# Shaping a nanobody against an Arf-GAP domain

The target is the Arf-GAP domain of Xenopus laevis Arf-GAP with GTPase, ANK repeat and PH domain-containing protein 1: ALALQSIRNLPGNSHCVDCDAQSPDWASLNLGALMCIECSGIHRNLGTHLSRVRSLDLDDWPPELIKVMSAIGNELANSVWEGSSQGHVKPCSESPREEKERWIRAKYEQRLFLSPLPCRD

The starting binder is a 122-residue nanobody: QLQLVESGGGLVQAGGSLRLSCTASGFAPLMGWFRQGPGKEREFVASILTKVDLTYYADSVKGRFTISRDNAKNTLYLQMNSLKSEDTAVYYCATPRVILLPLLLPEEYDYWGKGTRVTVSS

Computed backbone of the complex, before any changes:
């Protein structure tokens, strides 16, 4: 319980990594990031090689998974994955699901928002 | 393009110590050390996330090796103490292009130095 709250308190974890919705409750174990329920549904469609989704509230959390999530967080994750928007506009919590899916696929499948080198927090 | 340059390798007697350095040409949020012994596959040694004090070590080096980083100099260090003959290897620093855990396998890293040789004599 306290360990899960520490995950929620990591820098950037007060808002969904992909759309800034408040109080995300879903985790990607591969990315070390928190996301809202709608973005988590989109992540499930990416495949487990890109995003293994787990609920902070509904799933059991063994210590090794807590350690993984504690190591990264949304701020660090996006310092890598959103290095440059390439002129695209990041969706907000009220954006249609289709816009969120286009952004999420461009971000993680196409790796469109990386710079040539990982750089920037 | 990210450039990684290792240094500090050499010949050392068993029980001795050696410190390896790796200078990066740019910011890398996670950096790691791998090694490849004679006739063996490249294996994970240690890694560090630069924004938190979080380090990981292979079981074979835990307690003997210490990874650290000087963020101002974009330099990664590996302090190797109590060296054994089985630590003889070419040591590589590496960084992934993205952070996509678990990051314990060489194929998960995209940028590699040329390596620095460590020979531990008995």
């Amino acid at each position: 319980a306290l360990a899960l709250q520490s995950i929620r308190n990591l820098p950037g974890n007060s808002h969904c990594v992909d759309c800034d919705a408040q109080s995300p409750d879903w985790a990607s174990l591969n990315l070390g990031a928190l996301m809202c329920i709608e973005c988590s549904g989109i992540h499930r469609n990416l495949g487990t090689h890109l995003s293994r989704v787990r609920s902070l509230d509904l799933d059991d959390w063994p210590p090794e998974l807590i350690k993984v999530m504690s190591a990264i967080g949304n701020e660090l994750a996006n310092s890598v994955w959103e290095g440059s928007s390439q002129g695209h506009v990041k969706p907000c919590s009220e954006s249609p699901r289709e816009e969120k899916e286009r952004w999420i696929r461009a971000k993680y499948e196409q790796r469109l928002f990386l710079s040539p080198l990982p750089c920037r927090d | 393009q990210l450039q990684l340059v290792e240094s500090g390798g050499g010949l050392v007697q068993a029980g001795g110590s050696l410190r390896l350095s790796c200078t990066a040409s740019g910011f890398a949020p996670l950096m790691g050390w791998f090694r490849q012994g004679p006739g063996k596959e490249r294996e994970f040694v240690a890694s560090i996330l630069t924004k938190v004090d979080l380090t990981y070590y292979a079981d074979s080096v835990k307690g003997r090796f210490t990874i650290s980083r000087d963020n101002a100099k974009n330099t990664l260090y590996l302090q190797m103490n109590s060296l054994k003959s089985e630590d003889t290897a070419v040591y590589y620093c590496a960084t992934p292009r993205v952070i996509l855990l678990p990051l314990l396998l060489p194929e998960e890293y995209d940028y590699w130095g040329k390596g620095t040789r460590v020979t531990v004599s008995s």

Residues are numbered sequentially along each chain, not by an antibody scheme. All structures and binding outcomes here are computed rather than measured.

The site is largely hydrophobic. Target helices supply V68, A71, I72, L76, V80 and W81, while target loops supply N30, L31, L50, L114 and L117. The nanobody meets this surface mainly through residues 97 to 101 of its third binding loop, CDR3, with L49 and L54 of CDR2 resting against target A71. Each design is made from, and compared with, the best so far, called the parent.

## CDR1 and the CDR3 contact segment

Design 1 combines P29H in CDR1 with L100M. Binder P29 only grazes target L76, whereas L100 lies against target N30, L31 and L50. Predicted affinity increases greatly, and this design becomes the parent. H29 lightly brushes target L76, S79 and V80, while M100 meets target L31, L50 and W81. Flexible methionine may fit this pocket better than branched leucine, although this comparison cannot divide the credit between the substitutions.

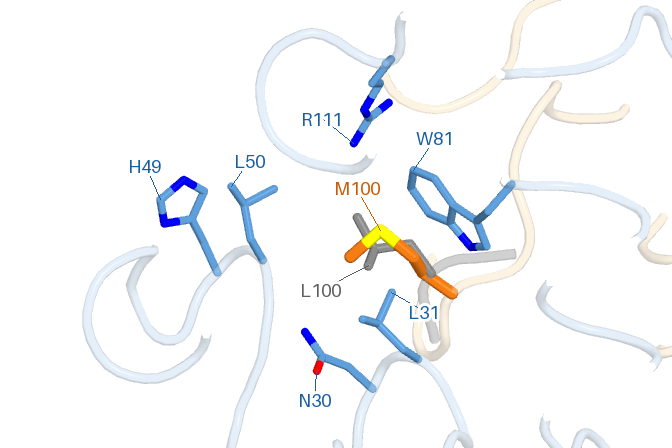
L100M is shown with the old side chain in gray, the new one in orange, and target N30, L31, L50 and W81 in blue. The close-ups each come from a single predicted structure, whose polar contacts are dashed; only those that persist from model to model count as bonds in the text.

Design 2 pairs R97V with L101F. In the parent, R97 leans on target L114, and L101 contacts target V68 and I72 while forming a backbone-to-backbone hydrogen bond with target N30. Predicted binding is essentially unchanged, so the parent stays. The binder shifts, leaving V97 with only glancing contacts, while F101 keeps the hydrogen bond and target V68. The substitutions could each be neutral, or their effects could cancel.

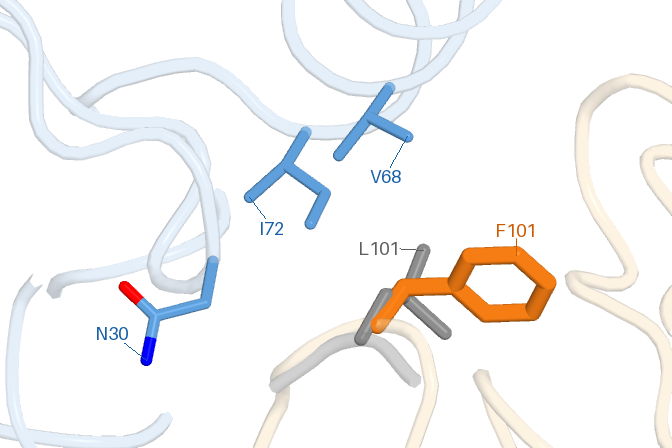
L101F is shown beside target N30, V68 and I72.

## The helical face and the neighboring pocket

Design 3 introduces L54E, placing a negative charge where the parent's leucine lies against target K67. It is a far poorer predicted binder and is set aside. E54 forms a salt bridge with target K67 and touches target A71, but binder I99 loses its backbone hydrogen bond to target W81. The ion pair probably fails to repay the cost of drawing a carboxylate partly out of water.

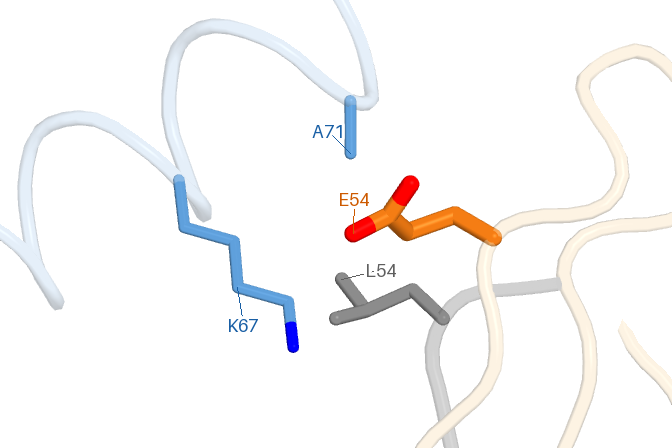
L54E is shown with target K67 and A71.

In design 4, H29I replaces the histidine that skims target L76, S79 and V80. The substitution is predicted to weaken binding. I29 presses more firmly on target L76, but the binder shifts, separating R97 from target L114 and V98 from target R111. The local gain may come at the expense of CDR3's fit.

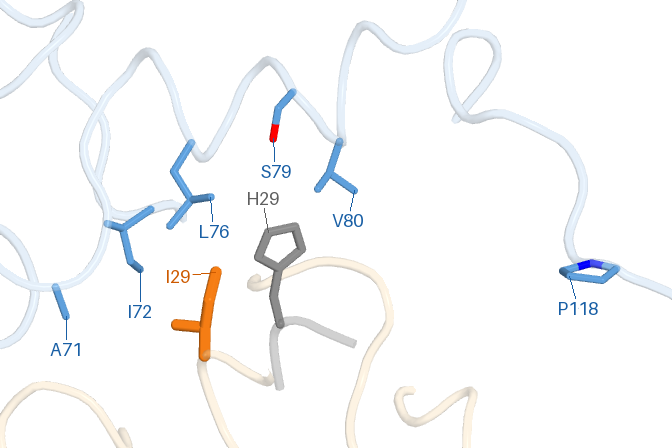
H29I appears near target L76, S79 and V80.

Design 5 makes L101F alone, changing the leucine that touches target V68 and I72 and bonds to the backbone of target N30. This is a better predicted binder and becomes the parent. F101 retains the hydrogen bond and target V68. Binder L49 now meets target I72, L54 reaches target V68, and E108 forms a salt bridge with target R111. The ring may help the surrounding residues settle, and the result suggests that R97V offset this benefit in design 2.

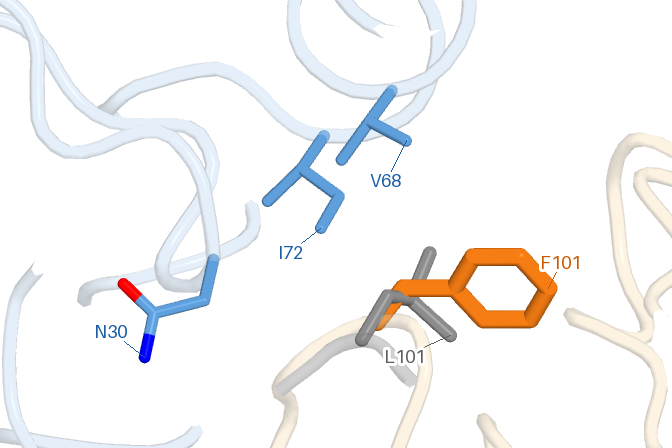
L101F appears with target N30, V68 and I72.

Design 6 restores the original leucine with M100L. In the current parent, M100 nestles among target N30, L31, L50 and W81. Predicted affinity decreases, so methionine is retained. Leucine touches the same residues, and the contacts alone do not explain the difference. The reversal does show that methionine contributes in this background, perhaps because an unbranched chain follows the pocket more closely.

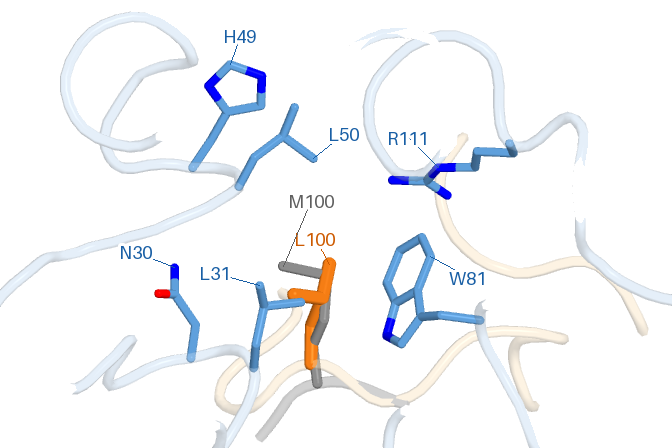
M100L is shown among target N30, L31, L50 and W81.

Design 7 carries H29L, at a histidine that now lightly touches target L76 and V80. The result is a poorer predicted binder. L29 sits against target L76, while binder L54 loses target K67. As with isoleucine, closer hydrophobic contact brings no net benefit, suggesting that this peripheral position is better served by polar histidine.

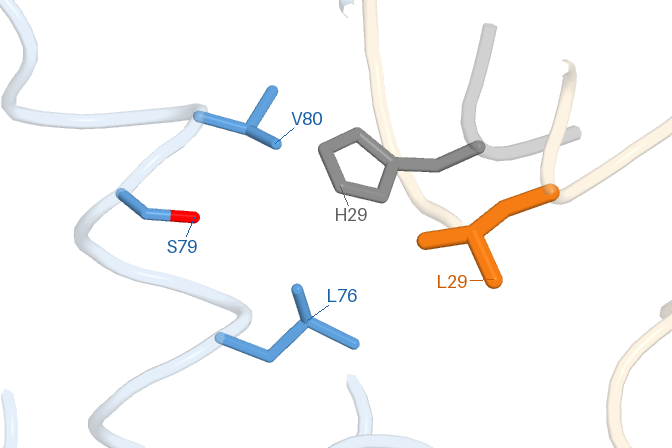
H29L is shown beside target L76, S79 and V80.

Design 8 applies L54E to the parent containing F101, where L54 contacts target K67 and V68. The substitution is predicted to impair binding severely. E54 again pairs with target K67 and touches target A71, but it gives up target V68, and binder L49 and V52 lose target I72 and A71, respectively. Agreement across both parents suggests that nonpolar contact here is worth more than a salt bridge.

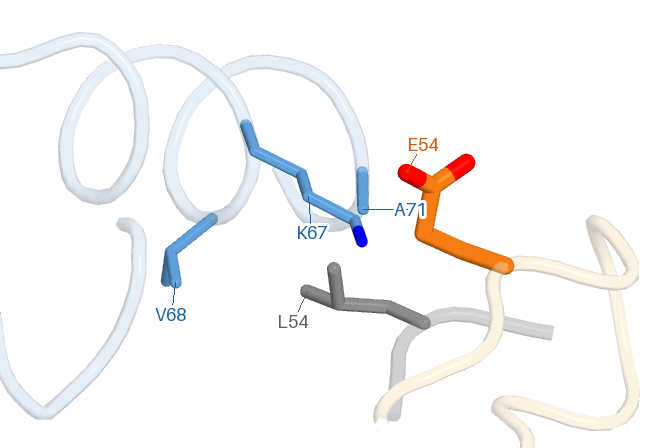
L54E appears with target K67, V68 and A71.

## The target's C-terminal loop and the CDR3 core

Design 9 combines G26N and F27E in CDR1. Binder G26 grazes target P118, C119 and R120, and F27 rests on target R120. Together the substitutions are predicted to weaken binding. N26 remains at the margin, and E27 makes no lasting contact despite the nearby arginine. Losing either the aromatic surface or glycine's backbone freedom could be responsible.

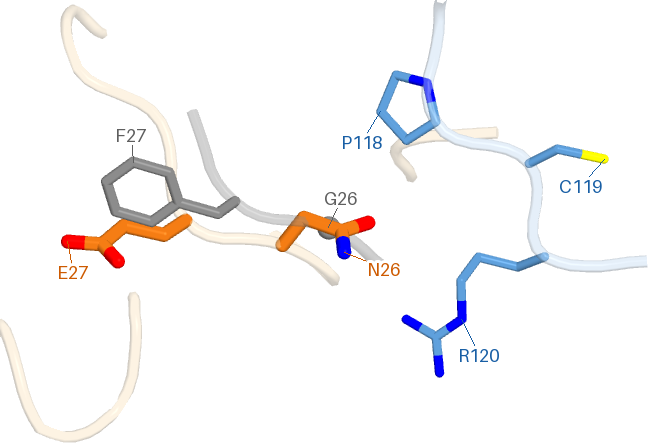
G26N and F27E are shown near target P118, C119 and R120.

With M100W, design 10 enlarges the side chain held among target N30, L31, L50 and W81. Predicted affinity decreases sharply. W100 keeps target N30, L31 and L50 but exchanges target W81 for H49, and binder L49 loses target I72. The rigid indole probably cannot sit where methionine does. Taken with the leucine result, this points to a requirement for shape as well as hydrophobicity.

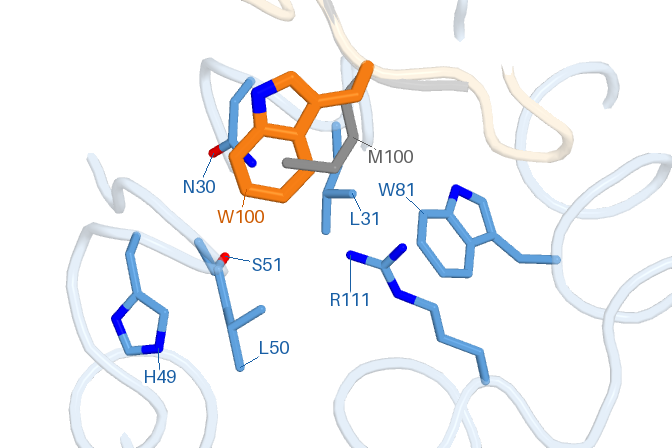
M100W appears among target N30, L31, H49, L50 and W81.

Design 11 makes P96L near the base of CDR3, where proline has only faint contact with target L117. This is a much poorer predicted binder. L96 merely brushes target R111, and the salt bridge from binder E108 to that arginine disappears. Because proline restricts the backbone, its likely role is to hold the following residues in position.

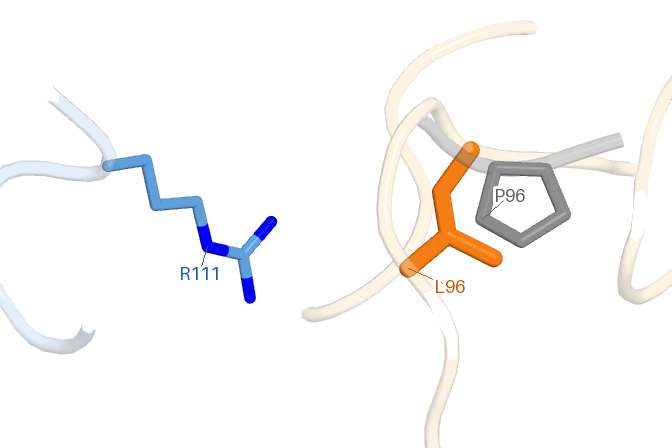
P96L is shown with target R111.

In design 12, R97I replaces the arginine lying along target L114. The substitution is predicted to impair binding. I97 touches target L114, L117 and R120, yet binder M100 loses target N30 and the E108 salt bridge breaks. Isoleucine, like the valine of design 2, branches close to the backbone and removes a positive charge; either feature might unsettle the loop.

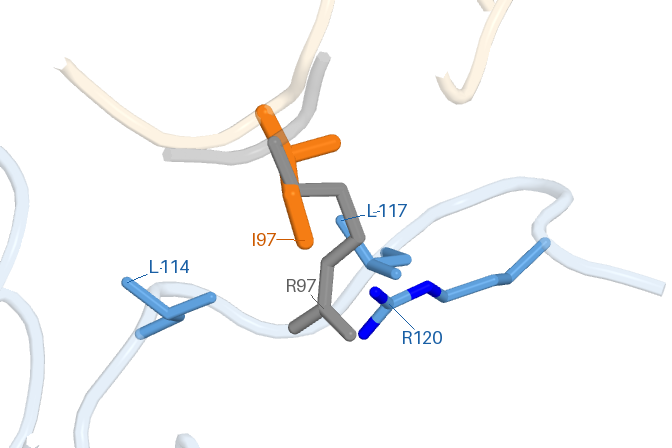
R97I appears beside target L114, L117 and R120.

## The hydrophobic center and its flanks

Design 13 joins I99Y with E108H. Binder I99 contacts target I72, L76 and V80 and makes a backbone hydrogen bond to target W81, while E108 pairs with target R111. Predicted affinity decreases greatly. Y99 keeps target L76 and V80 but loses target I72 and the hydrogen bond, and H108 only skims target H49 and R111. Tyrosine may be too bulky, although the lost salt bridge could also account for the decline.

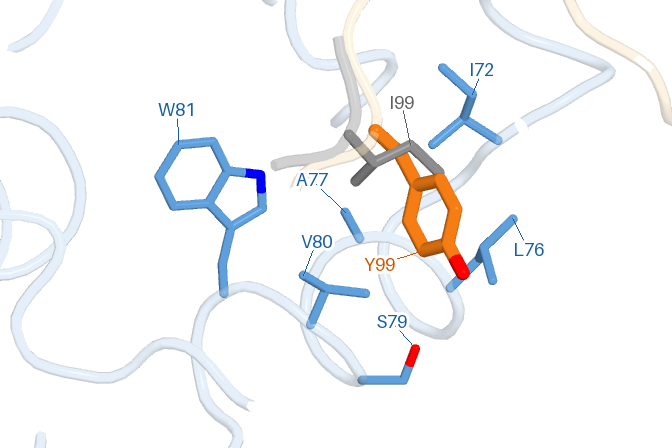
I99Y is shown among target I72, L76, V80 and W81.

Design 14 introduces H29M and F101M. The histidine sits loosely by target L76 and V80, and the phenylalanine contacts target V68 while bonding to the backbone of target N30. The pair is predicted to weaken binding greatly. M29 settles against target L76 and V80, whereas M101 keeps only the backbone bond. Binder E108 also loses its salt bridge. Earlier results make both substitutions plausible causes, but their shares cannot be separated.

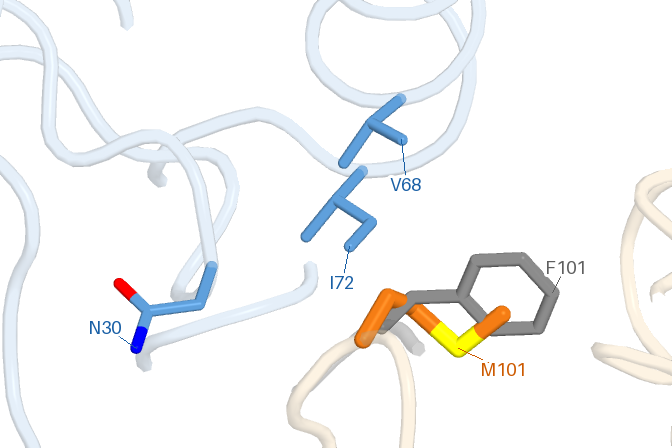
F101M is shown with target N30, V68 and I72.

Design 15 combines V98L and I99L. Binder V98 lies against target W81, R111 and L114, next to I99 on target I72, L76 and V80. Predicted affinity stays about level, and the parent is kept. Both leucines preserve their predecessors' contacts, including the backbone bond to target W81, although binder M100 loses target N30 and L50. This surface appears to tolerate modest changes among aliphatic side chains.

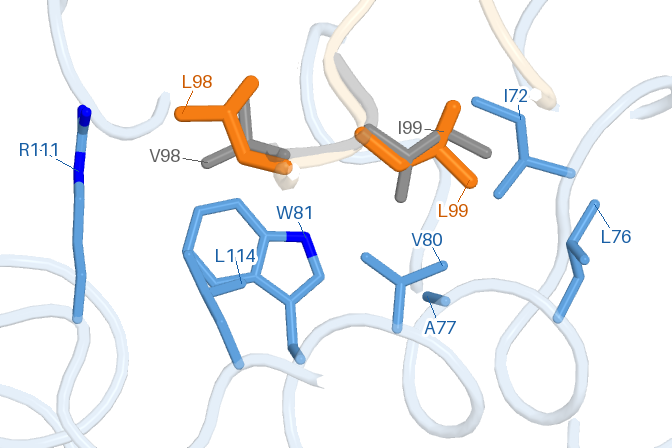
V98L and I99L appear with target I72, L76, V80, W81, R111 and L114.

In design 16, L54F puts an aromatic ring where leucine touches target K67 and V68. A far poorer predicted binder results. F54 keeps those neighbors and adds target E64, but binder L49 parts from target I72. The ring may crowd CDR2 against the helix. Together with the glutamate results, this suggests that position 54 needs both nonpolar character and moderate size.

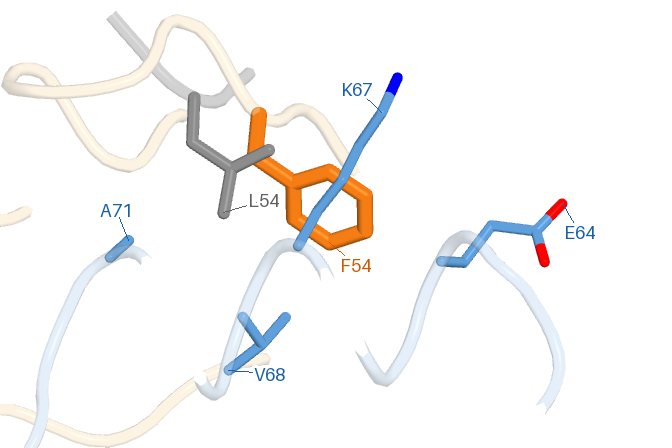
L54F is shown beside target E64, K67, V68 and A71.

Design 17 makes V98Y and I99W, replacing the valine against target W81, R111 and L114 and the isoleucine against target I72, L76 and V80. These substitutions are predicted to impair binding severely. No reliable bound arrangement emerges, so new contacts cannot be described. Adjacent large rings may simply exceed the available space.

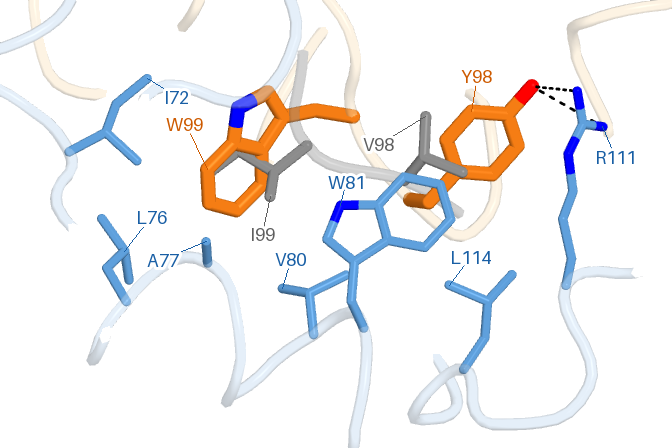
V98Y and I99W are drawn with target I72, L76, V80, W81, R111 and L114.

Design 18 makes I99L alone, changing the branching of the residue that contacts target I72, L76 and V80 and hydrogen-bonds to target W81. It is predicted to strengthen binding slightly, and the design becomes the parent. All these interactions persist, so the contacts do not explain the gain, though a subtly easier fit is possible. Comparison with design 15 suggests that V98L adds no benefit.

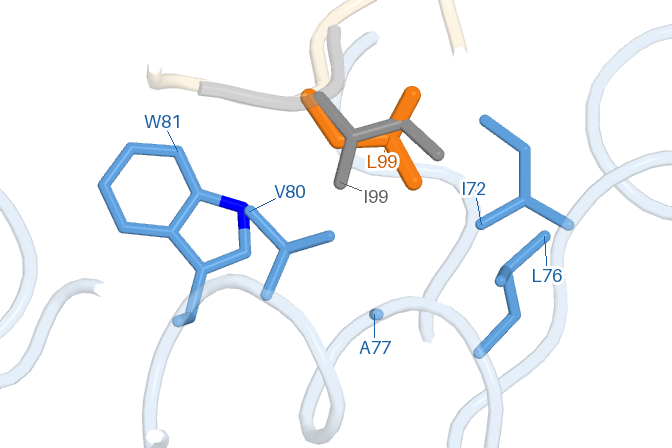
I99L is shown among target I72, L76, A77, V80 and W81.

Design 19 shortens that side chain with L99V, where leucine spans target I72, L76 and V80. Predicted affinity decreases, and leucine stays. Valine has the same partners and keeps the backbone bond to target W81, so no lost contact accounts for the result. It probably fills the space less completely than leucine or isoleucine.

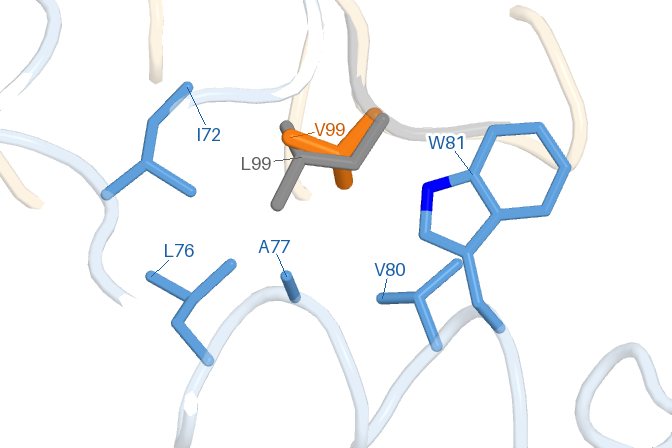
L99V appears among target I72, L76, A77, V80 and W81.

## The whole interface

The best design overall is design 18, a far better predicted binder than the starting nanobody, with a confidently modelled interface. It carries P29H, I99L, L100M and L101F.

Its sequence is: QLQLVESGGGLVQAGGSLRLSCTASGFAHLMGWFRQGPGKEREFVASILTKVDLTYYADSVKGRFTISRDNAKNTLYLQMNSLKSEDTAVYYCATPRVLMFPLLLPEEYDYWGKGTRVTVSS

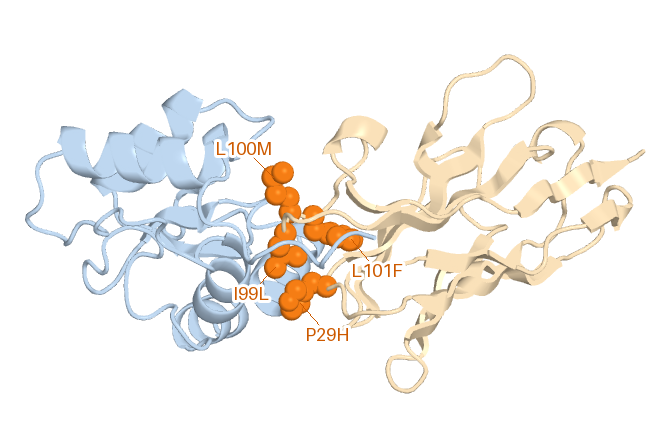
The final complex has the target in pale blue, the binder in pale orange, and side chains that differ from the start as orange spheres.

The predictions favor a closely fitted hydrophobic run in CDR3. Binder V98 lies against target W81, R111 and L114, and leucine at 99 covers target I72, L76 and V80. Flexible methionine at 100 suits the pocket by target L31, and phenylalanine at 101 rests on target V68. Backbone hydrogen bonds from binder 99 to target W81 and from binder 101 to target N30 appear to anchor the segment.

Around this core, the predictions favor keeping binder P96 and R97, leucine at 54 against target K67 and V68, and histidine at 29. Binder G26, F27 and E108 are also reasonable to keep, although none was changed alone. The choices to avoid are large aromatic residues at 54 and across 98 to 100, glutamate at 54, a side chain as short as valine at 99, and aliphatic replacements at 29 or 97. On this target, an added local contact is not expected to help when it costs the fit of the rest of the interface.